Antibody variants against a DUF2795 domain-containing protein

The binder covers a glycine-containing loop and its flanking helices on a DUF2795 domain-containing protein from the Terrabacteria group. All structures here, and all judgments that binding rises, falls or holds, are computed rather than measured.

Target sequence: MSETPNPIQLQKYLGGVDYPASRDELIETARKNGAPDDIVDALTNAGADSFDSPTAVSSAVSGS

Starting antibody Fv: VH: QVQLVQSGAEVKKPGASVKVSCKASGYTFTDYLINWMRQAPGQGLEWMGWIFPKFDIAKYADKFQGRVTFTLDTSISTAYMELSRLRSDDTAVYYCARSLSYTGTIEAYWGQGTLVTVSS VL: DVVMTQSPLSLPVTLGQPASISCRSSQSLDVSNGGTKLHWYLQKPGQSPQLLIYKASNRFSGVPDRFSGSGSGTDFTLKISRVEAEDVGVYYCMQSLNGTSTFGQGTKLEIK

Co-folded model of the target and the binder:
């Protein structure tokens, strides 16, 4: 079972995202920035397809 | 009324450091990247990197890695850029700019610029 | 690294006439479901740069509709339908792929 990444680790790999942003753009950006599999998996499994802010992404990844 | 106000012009000798401030107002300081750029006299714009105040994380352009440091004082909504081991080709106008959207690097709101002159 | 190339580098234009500036990137600036990471700036004499167009074709707040942007992939164009005296300055294209910014070398627009 994937562990939930902390917000600083997650956001480290999401620099350059223009919000509002799709999950696909977040994953593409994270991979390009060298994100490990657990970060990519967390974004893939987030409960929304689109995000209005970095905080919305972190909340969705942590299950909030 | 997003506004970025930078510190005044500086004259430095080679080998010194300079620290430029960028005071932000009119928005939630911690929500947006602050980008740093410079422009040598008669030249184009060159991106130096950004800092994201919410998480205190920074990205530096490869050219400046090891010489530039971005810092913050969130209590006064201010970002700082410090460039060390100055050379004459660091003479430029230095700009801060806030991103259009949170962590994007579309520089929408620019400071007035800070001229740094490096001369012997 | 993404290389941004503008043409022309100098653009004398008669007041009231159209102007067109080209920008090319060394790699595609299109992002899946994220749009196109190409933007246009104007730096008027003695001023800071100002955002004109973001994501290829979106005018920034307060930018007159005589400015328009188009293109995708690696080829982009900024058009001014009718040049005014206040449009004088240096125009830069800029890419924002993957959390970086790379500016073109600039196009100096001047009234002849």
């Amino acid at each position: 079972m994937s562990e939930t990444p902390n917000p600083i680790q997650l956001q480290k790999y999401l620099g350059g995202v223009d919000y509002p942003a799709s999950r696909d753009e977040l994953i593409e950006t994270a991979r390009k920035n060298g994100a490990p599999d657990d970060i990519v998996d967390a974004l893939t499994n987030a409960g929304a397809d689109s995000f209005d802010s970095p905080t919305a992404v972190s909340s969705a990844v942590s299950g909030s | 009324q997003v506004q970025l106000v930078q510190s005044g012009a500086e004259v430095k000798k080679p080998g010194a450091s300079v620290k430029v401030s960028c005071k932000a107002s009119g928005y939630t300081f911690t929500d947006y990247l602050i980008n740093w750029m410079r422009q040598a006299p008669g030249q184009g714009l060159e991106w130096m990197g950004w800092i994201f105040p919410k998480f205190d994380i920074a990205k530096y352009a490869d050219k400046f890695q090891g010489r530039v440091t971005f810092t913050l004082d969130t209590s006064i909504s201010t970002a700082y850029m410090e460039l060390s081991r100055l050379r004459s080709d660091d003479t430029a106008v230095y700009y801060c700019a806030r991103s259009l959207s949170y962590t994007g690097t579309i520089e929408a709101y620019w400071g007035q610029g800070t001229l740094v002159t490096v001369s012997s | 690294d993404v290389v941004m190339t503008q043409s022309p580098l100098s653009l004398p234009v008669t007041l009231g006439q159209p102007a067109s500036i080209s920008c090319r990137s060394s790699q595609s600036l299109d992002v899946s479901n994220g749009g196109t990471k190409l933007h246009w700036y104007l730096q008027k004499p003695g001023q800071s740069p100002q955002l004109l167009i973001y994501k290829a074709s979106n005018r920034f707040s307060g930018v007159p509709d005589r400015f328009s942007g188009s293109g995708s992939g690696t080829d982009f164009t900024l058009k001014i339908s009718r040049v005014e005296a206040e449009d004088v300055g240096v125009y830069y294209c800029m890419q924002s792929l993957n959390g970086t910014s790379t500016f073109g070398q600039g196009t100096k627009l001047e009234i002849k």

The prefixes H: and L: mark the binder's heavy and light chains, and unprefixed residues belong to the target. Numbering is sequential along each chain. Every round mutates the incumbent, the best design so far.

1. In CDR-H3, H:S101 hydrogen-bonds to the Y19 backbone, and H:T103 to those of G16 and V17. Which is predicted to bind more tightly, the H:S101M plus H:T103R variant or the incumbent? The incumbent. The variant cannot be placed reliably. Long side chains may fit poorly where small hydroxyl-bearing ones meet the target backbone, though either mutation could be responsible.

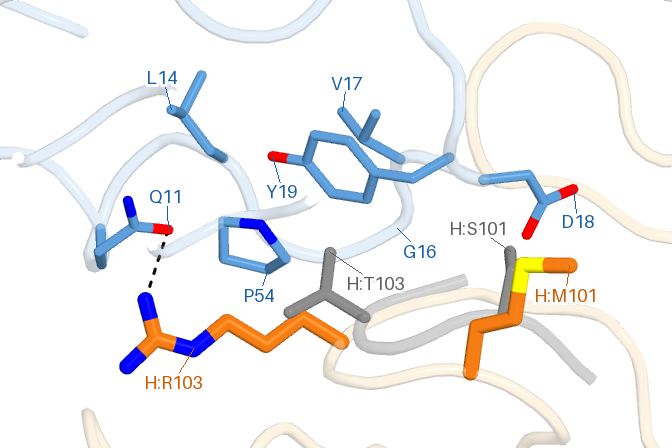
H:S101M and H:T103R near G16, V17 and Y19, with old side chains gray, new ones orange and target residues blue. Only one of the repeated predictions is pictured each time, with dashes for its possible hydrogen bonds; the discussion ignores those that don't recur across predictions.

2. In CDR-L1, L:N33 hydrogen-bonds to D24 and L:G34 grazes E25. Assume L:N33S and L:G34A are introduced. Is binding predicted to drop? No, it is predicted to stay about level, and the incumbent remains. Both new residues rest against E25, and the serine hydrogen-bonds to E28, perhaps trading one acidic partner for another.

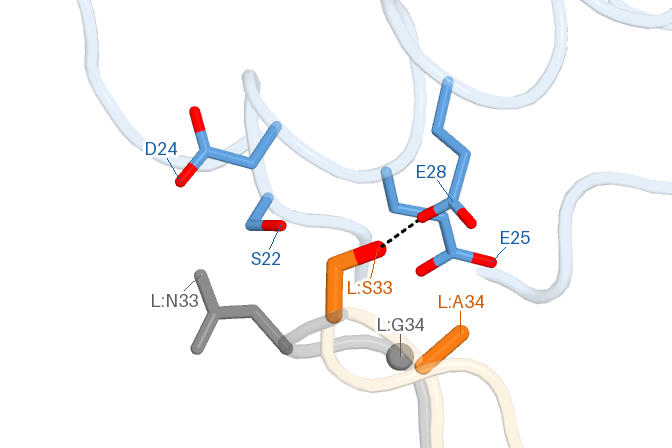
L:N33S and L:G34A beside D24, E25 and E28.

3. In CDR-L3, L:S96 lightly contacts D18, while L:G99 brushes G15 and G16. Would L:S96H with L:G99A likely compromise the binder's hold? Yes, a weaker hold is predicted. No dependable pose emerges, but there may be little room for larger residues this close to the target loop.

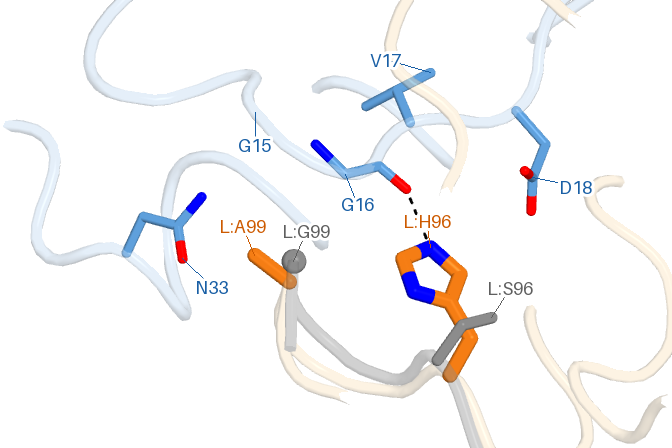
L:S96H and L:G99A with G15, G16 and D18.

4. H:S101G removes the hydroxyl from the residue bonded to Y19, and L:V31G removes a CDR-L1 side chain skimming E25 and E28. Does this variant or the incumbent have the tighter predicted binding? The incumbent does. The variant's placement is uncertain. Two new glycines might loosen the binder's loops as well as cost contacts.

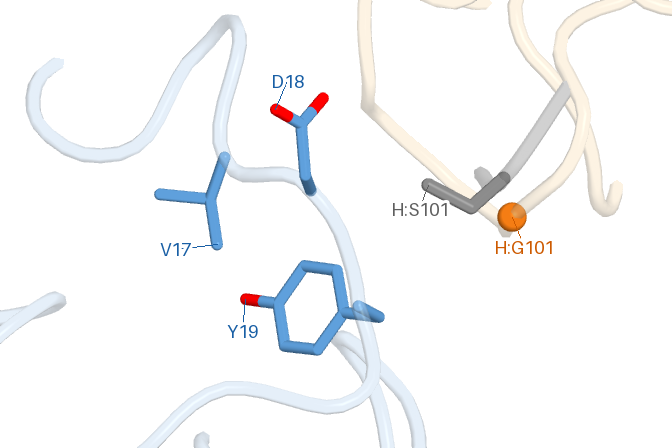
H:S101G near V17, D18 and Y19.

5. Assume H:K59F replaces a CDR-H2 lysine just reaching N33, and H:S101I replaces the serine bonded to Y19. Is binding expected to fall? Yes, it is predicted to fall. The new contacts are unresolved. Isoleucine's side chain cannot hydrogen-bond, a plausible cost that cannot be separated from the phenylalanine's effect.

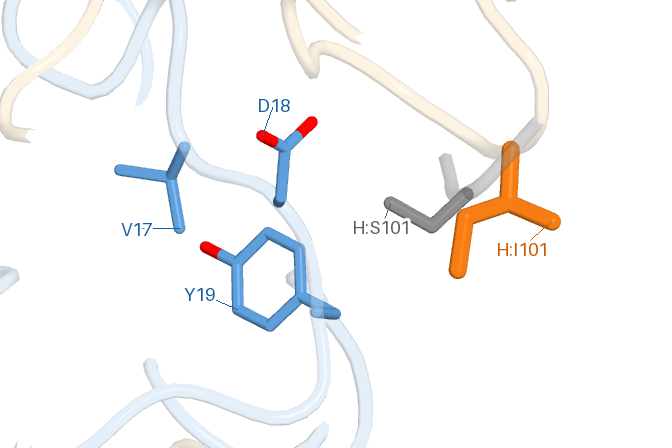
H:S101I beside V17, D18 and Y19.

6. H:G104 in CDR-H3 shares a backbone-to-backbone hydrogen bond with V17. Would H:G104Y likely weaken the hold? Yes, the prediction is weaker binding, with no reliable pose. Such a close approach between backbones probably suits glycine, which has no side chain to accommodate.

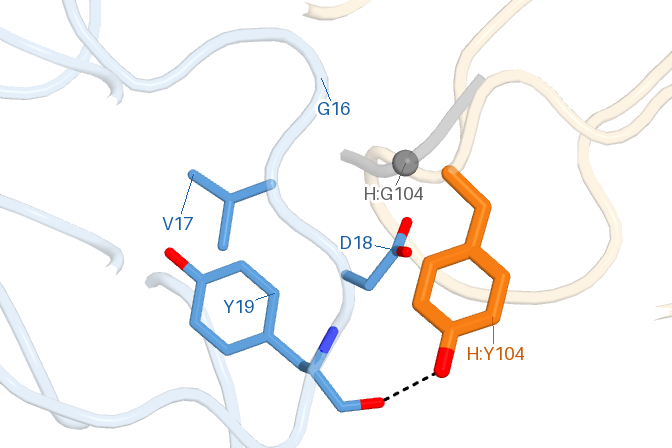
H:G104Y with the target loop from G16 to Y19.

7. H:K59 lies at the edge of N33, and H:T103 bonds to the G16 and V17 backbones. Compare H:K59L plus H:T103F with the incumbent: which is modelled to bind better? The incumbent. The variant's geometry is unclear. A ring at H:103 could disrupt the backbone pairing, although the leucine may also contribute.

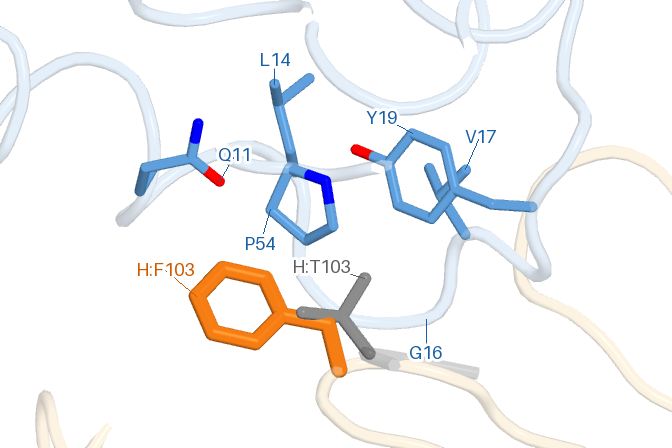
H:T103F among L14, G16, V17 and Y19.

8. Suppose H:G104S alters the glycine paired with V17, and L:S96I the serine grazing D18. Is binding predicted to decline? Yes, it is. No trustworthy structure results. Even serine may be too large at H:104, but the branched isoleucine is an equally possible cause.

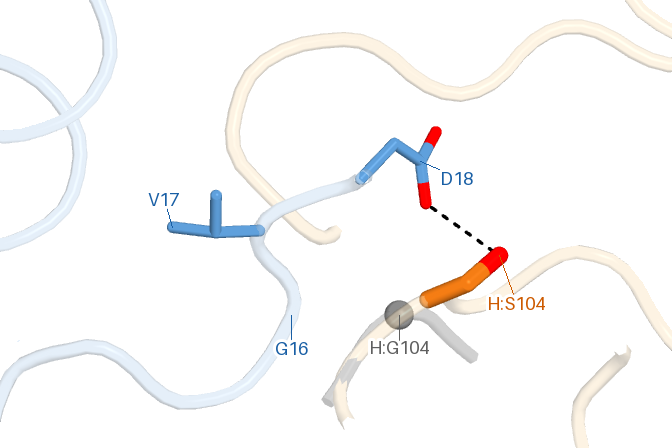
H:G104S next to G16, V17 and D18.

9. L:N98 in CDR-L3 rests against K32 on a target helix. Would L:N98F likely compromise the hold? Unlikely; the hold is predicted to tighten, and this variant becomes the incumbent. The ring lies against both E28 and K32, probably covering the hydrocarbon stems of these charged residues better than asparagine does.

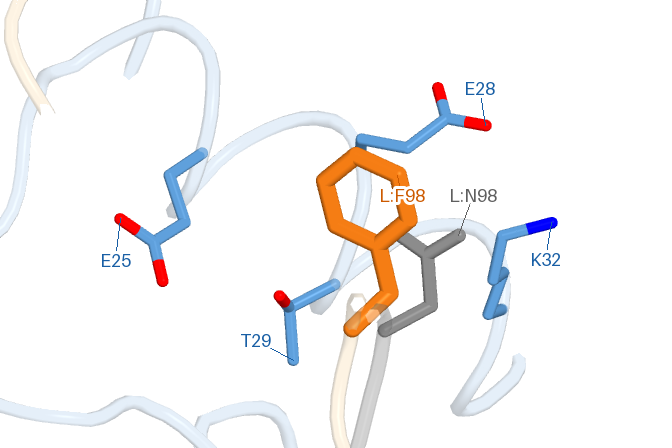
L:N98F near E28 and K32, with the old binder laid onto the new pose.

10. H:F55 in CDR-H2 sits against I8 and Q11, while L:S96 now lacks a steady partner. Which is predicted to bind more tightly, H:F55Q plus L:S96K or the incumbent? The incumbent, by a wide margin. The variant has no settled placement. Losing the ring may uncover hydrophobic I8, and lysine may crowd the light-chain site.

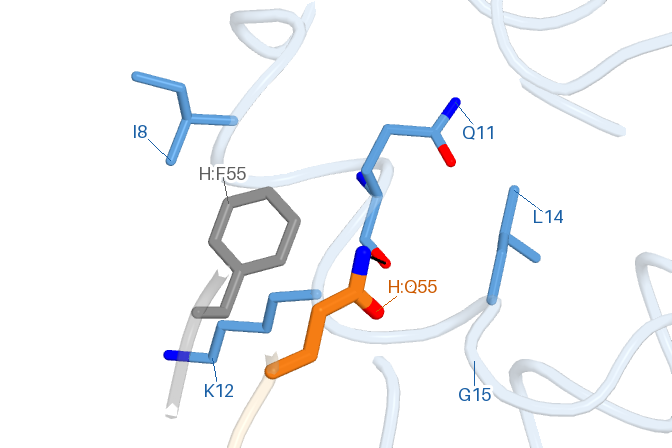
H:F55Q facing I8, Q11 and K12.

11. H:L33 in CDR-H1 makes no consistent target contact. Assume H:L33Y is introduced. Is binding predicted to drop? Yes, it is. The tyrosine meets G15 and G16 and hydrogen-bonds to the G16 backbone, but H:T103 and H:G104 lose their bonds to G16 and V17. The new contacts seem to displace more valuable ones.

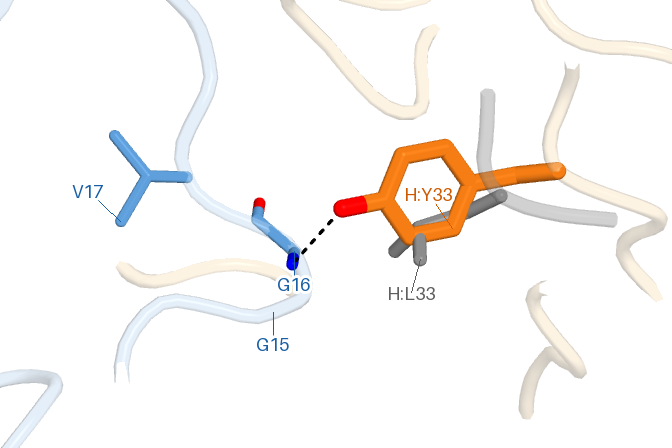
H:L33Y beside G15, G16 and V17.

12. H:K59 brushes N33, and H:S101 bonds to the Y19 backbone. Would H:K59G with H:S101G likely loosen the hold? Yes, a looser hold is predicted. Neither glycine keeps a steady contact. H:W50 gains G16, but H:Y102 loses Y19 and H:T103 loses its G16 bond, suggesting that the serine helps position CDR-H3.

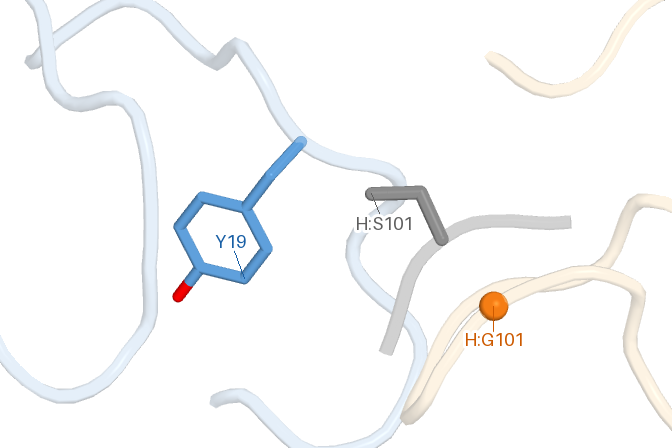
H:S101G near Y19.

13. H:Y102 in CDR-H3 lies against Y19, S53 and P54, and L:F98 against E28 and K32. Compare H:Y102Q plus L:F98Q with the incumbent: which has the stronger computed binding? The incumbent, by far. The variant cannot be positioned with confidence. Flexible, polar glutamines probably replace broad rings poorly, though each mutation's share is unknown.

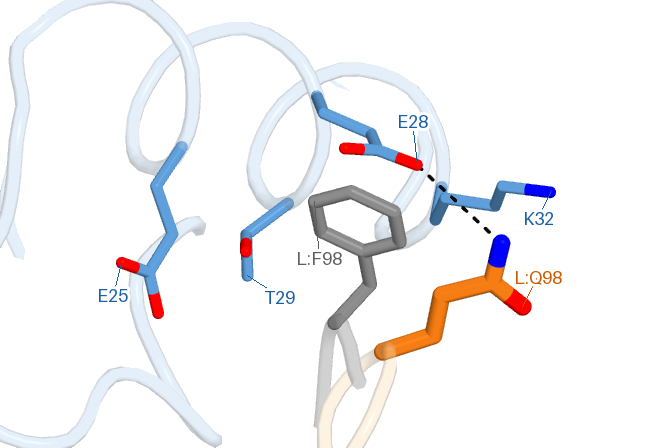
L:F98Q with E25, E28, T29 and K32.

14. H:I57 in CDR-H2 touches K12, and L:K37 in CDR-L1 forms a salt bridge with E25. Assume H:I57F and L:K37R are introduced. Is binding predicted to fall? No, it is predicted to rise, and both are carried forward. The phenylalanine spans K12, Y13 and N33, while the arginine keeps the salt bridge and hydrogen-bonds to the D18 and P20 backbones. H:W50 also gains N33 and H:K59 bonds to the K32 backbone, though H:Y102 loses Y19 and S53. A broader ring and extra hydrogen-bond donors may both help.

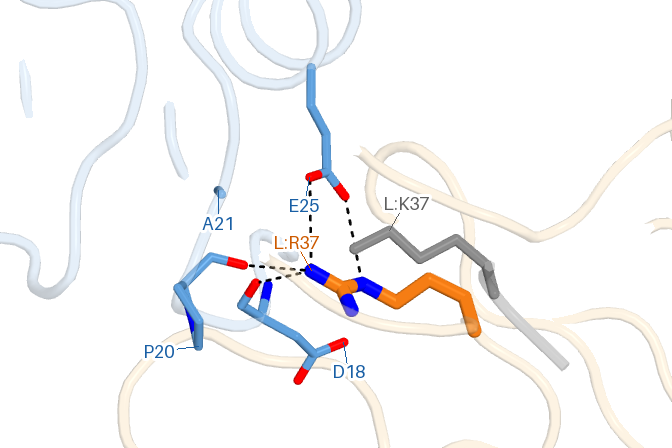
L:K37R among D18, P20 and E25.

15. H:F57 now contacts K12, Y13 and N33. Would the reversal H:F57I likely compromise the hold? Yes, it is predicted to, so phenylalanine stays. Isoleucine reaches only K12, and H:W50 loses N33. This isolates a benefit of the ring, which probably comes from bridging two target helices.

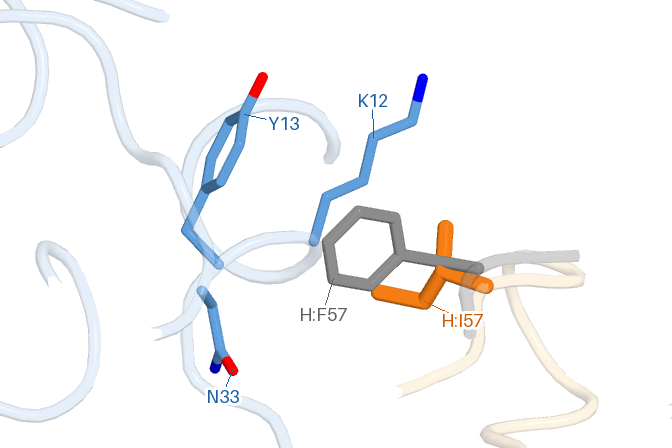
H:F57I beside K12, Y13 and N33.

16. H:W50 in CDR-H2 presses against G15 and N33. Which is expected to bind more tightly, H:W50L or the incumbent? The incumbent, and the gap is large. The variant yields no credible pose. Glycine leaves the target backbone exposed, and leucine probably cannot cover it as the flat indole does.

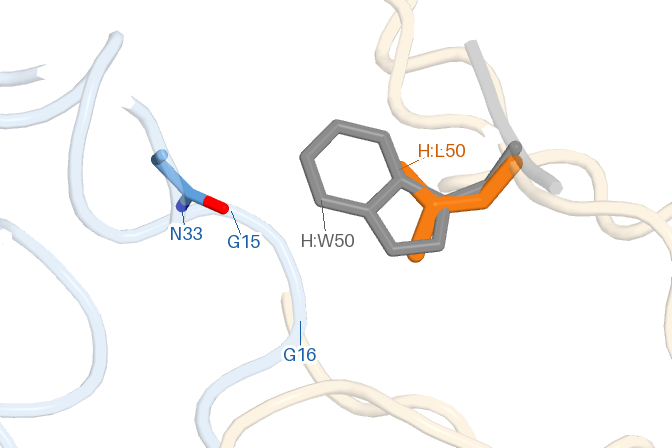
H:W50L near G15, G16 and N33.

17. L:S32 in CDR-L1 skims A21 and S22, while L:F98 now rests on E25, E28 and K32. Suppose L:S32F and L:F98H are introduced. Is binding predicted to drop? No, it is predicted to rise, giving a new incumbent. L:F32 settles against S22, and L:V31 against A21 and S22. L:H98 retains E28 and K32 and hydrogen-bonds to E25, which loses its salt bridge with L:R37. A polar ring may suit this charged helix, but the added CDR-L1 packing could also explain the gain.

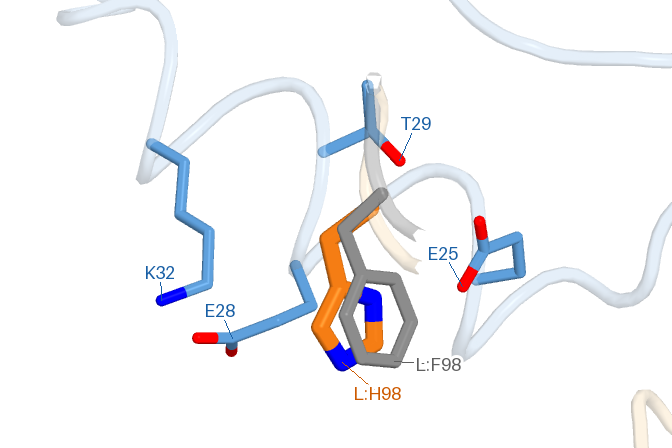
L:F98H facing E25, E28 and K32.

18. L:G99 in CDR-L3 lies just within reach of G15, G16, E25 and T29. Would L:G99L likely weaken the hold? Yes, the predicted loss is large. Leucine contacts G16, T29 and K32, but H:W50 loses N33, H:F57 loses Y13 and H:K59 loses its K32 bond. Despite added light-chain polar contacts, the bulk appears to wedge CDR-H2 away.

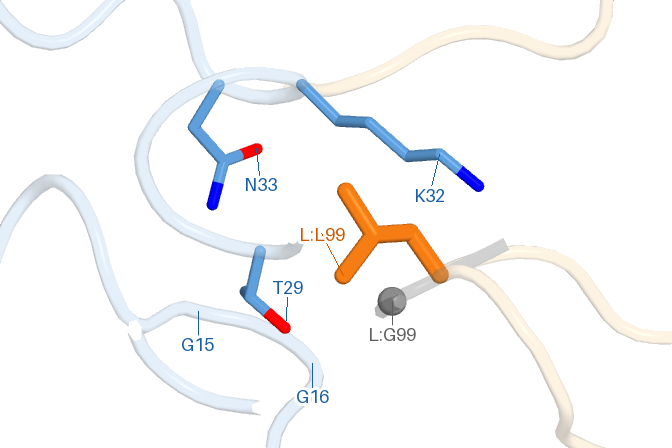
L:G99L among G16, T29, K32 and N33.

The best design is the incumbent from round 17, which carries H:I57F, L:S32F, L:K37R and L:N98H relative to the start. It is predicted to bind far better than the starting design, and its interface is modelled with confidence.

Final sequence: VH: QVQLVQSGAEVKKPGASVKVSCKASGYTFTDYLINWMRQAPGQGLEWMGWIFPKFDFAKYADKFQGRVTFTLDTSISTAYMELSRLRSDDTAVYYCARSLSYTGTIEAYWGQGTLVTVSS VL: DVVMTQSPLSLPVTLGQPASISCRSSQSLDVFNGGTRLHWYLQKPGQSPQLLIYKASNRFSGVPDRFSGSGSGTDFTLKISRVEAEDVGVYYCMQSLHGTSTFGQGTKLEIK

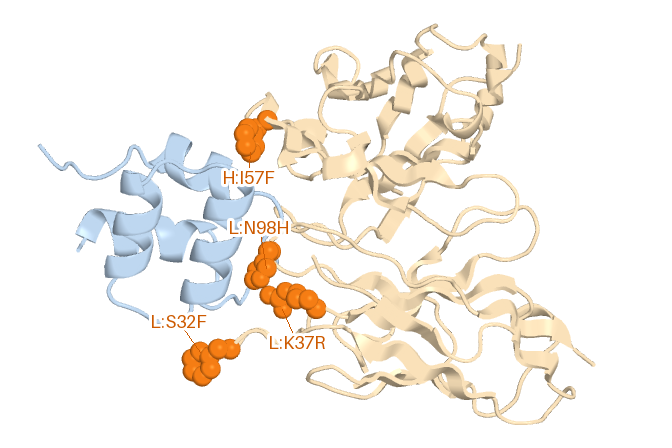
The whole final complex, with the target pale blue, the binder pale orange and side chains that differ from the start as orange spheres.

The predictions favor a CDR-H3 that lies close along the target's G16 to Y19 stretch. That means glycine at H:104 and probably small hydroxyl-bearing residues at H:101 and H:103, although those two change only in double mutants. In the final model, H:T103 and H:G104 pair with the target backbone, and H:S101 hydrogen-bonds to D18.

Around this core they favor aromatic rings: tryptophan at H:50 over G15 and N33, phenylalanine at H:57 between the helices, and phenylalanine or histidine at L:98 against E28 and K32. Phenylalanines at H:55 and L:32 and arginine at L:37 also look useful, on the evidence of paired mutations alone.

The predictions disfavor replacing the CDR-H2 rings with smaller side chains, and adding bulk at H:33, H:104, L:99 or possibly L:96. On this target, a new contact is unlikely to help if it costs the backbone pairing of CDR-H3 or the aromatic packing of CDR-H2.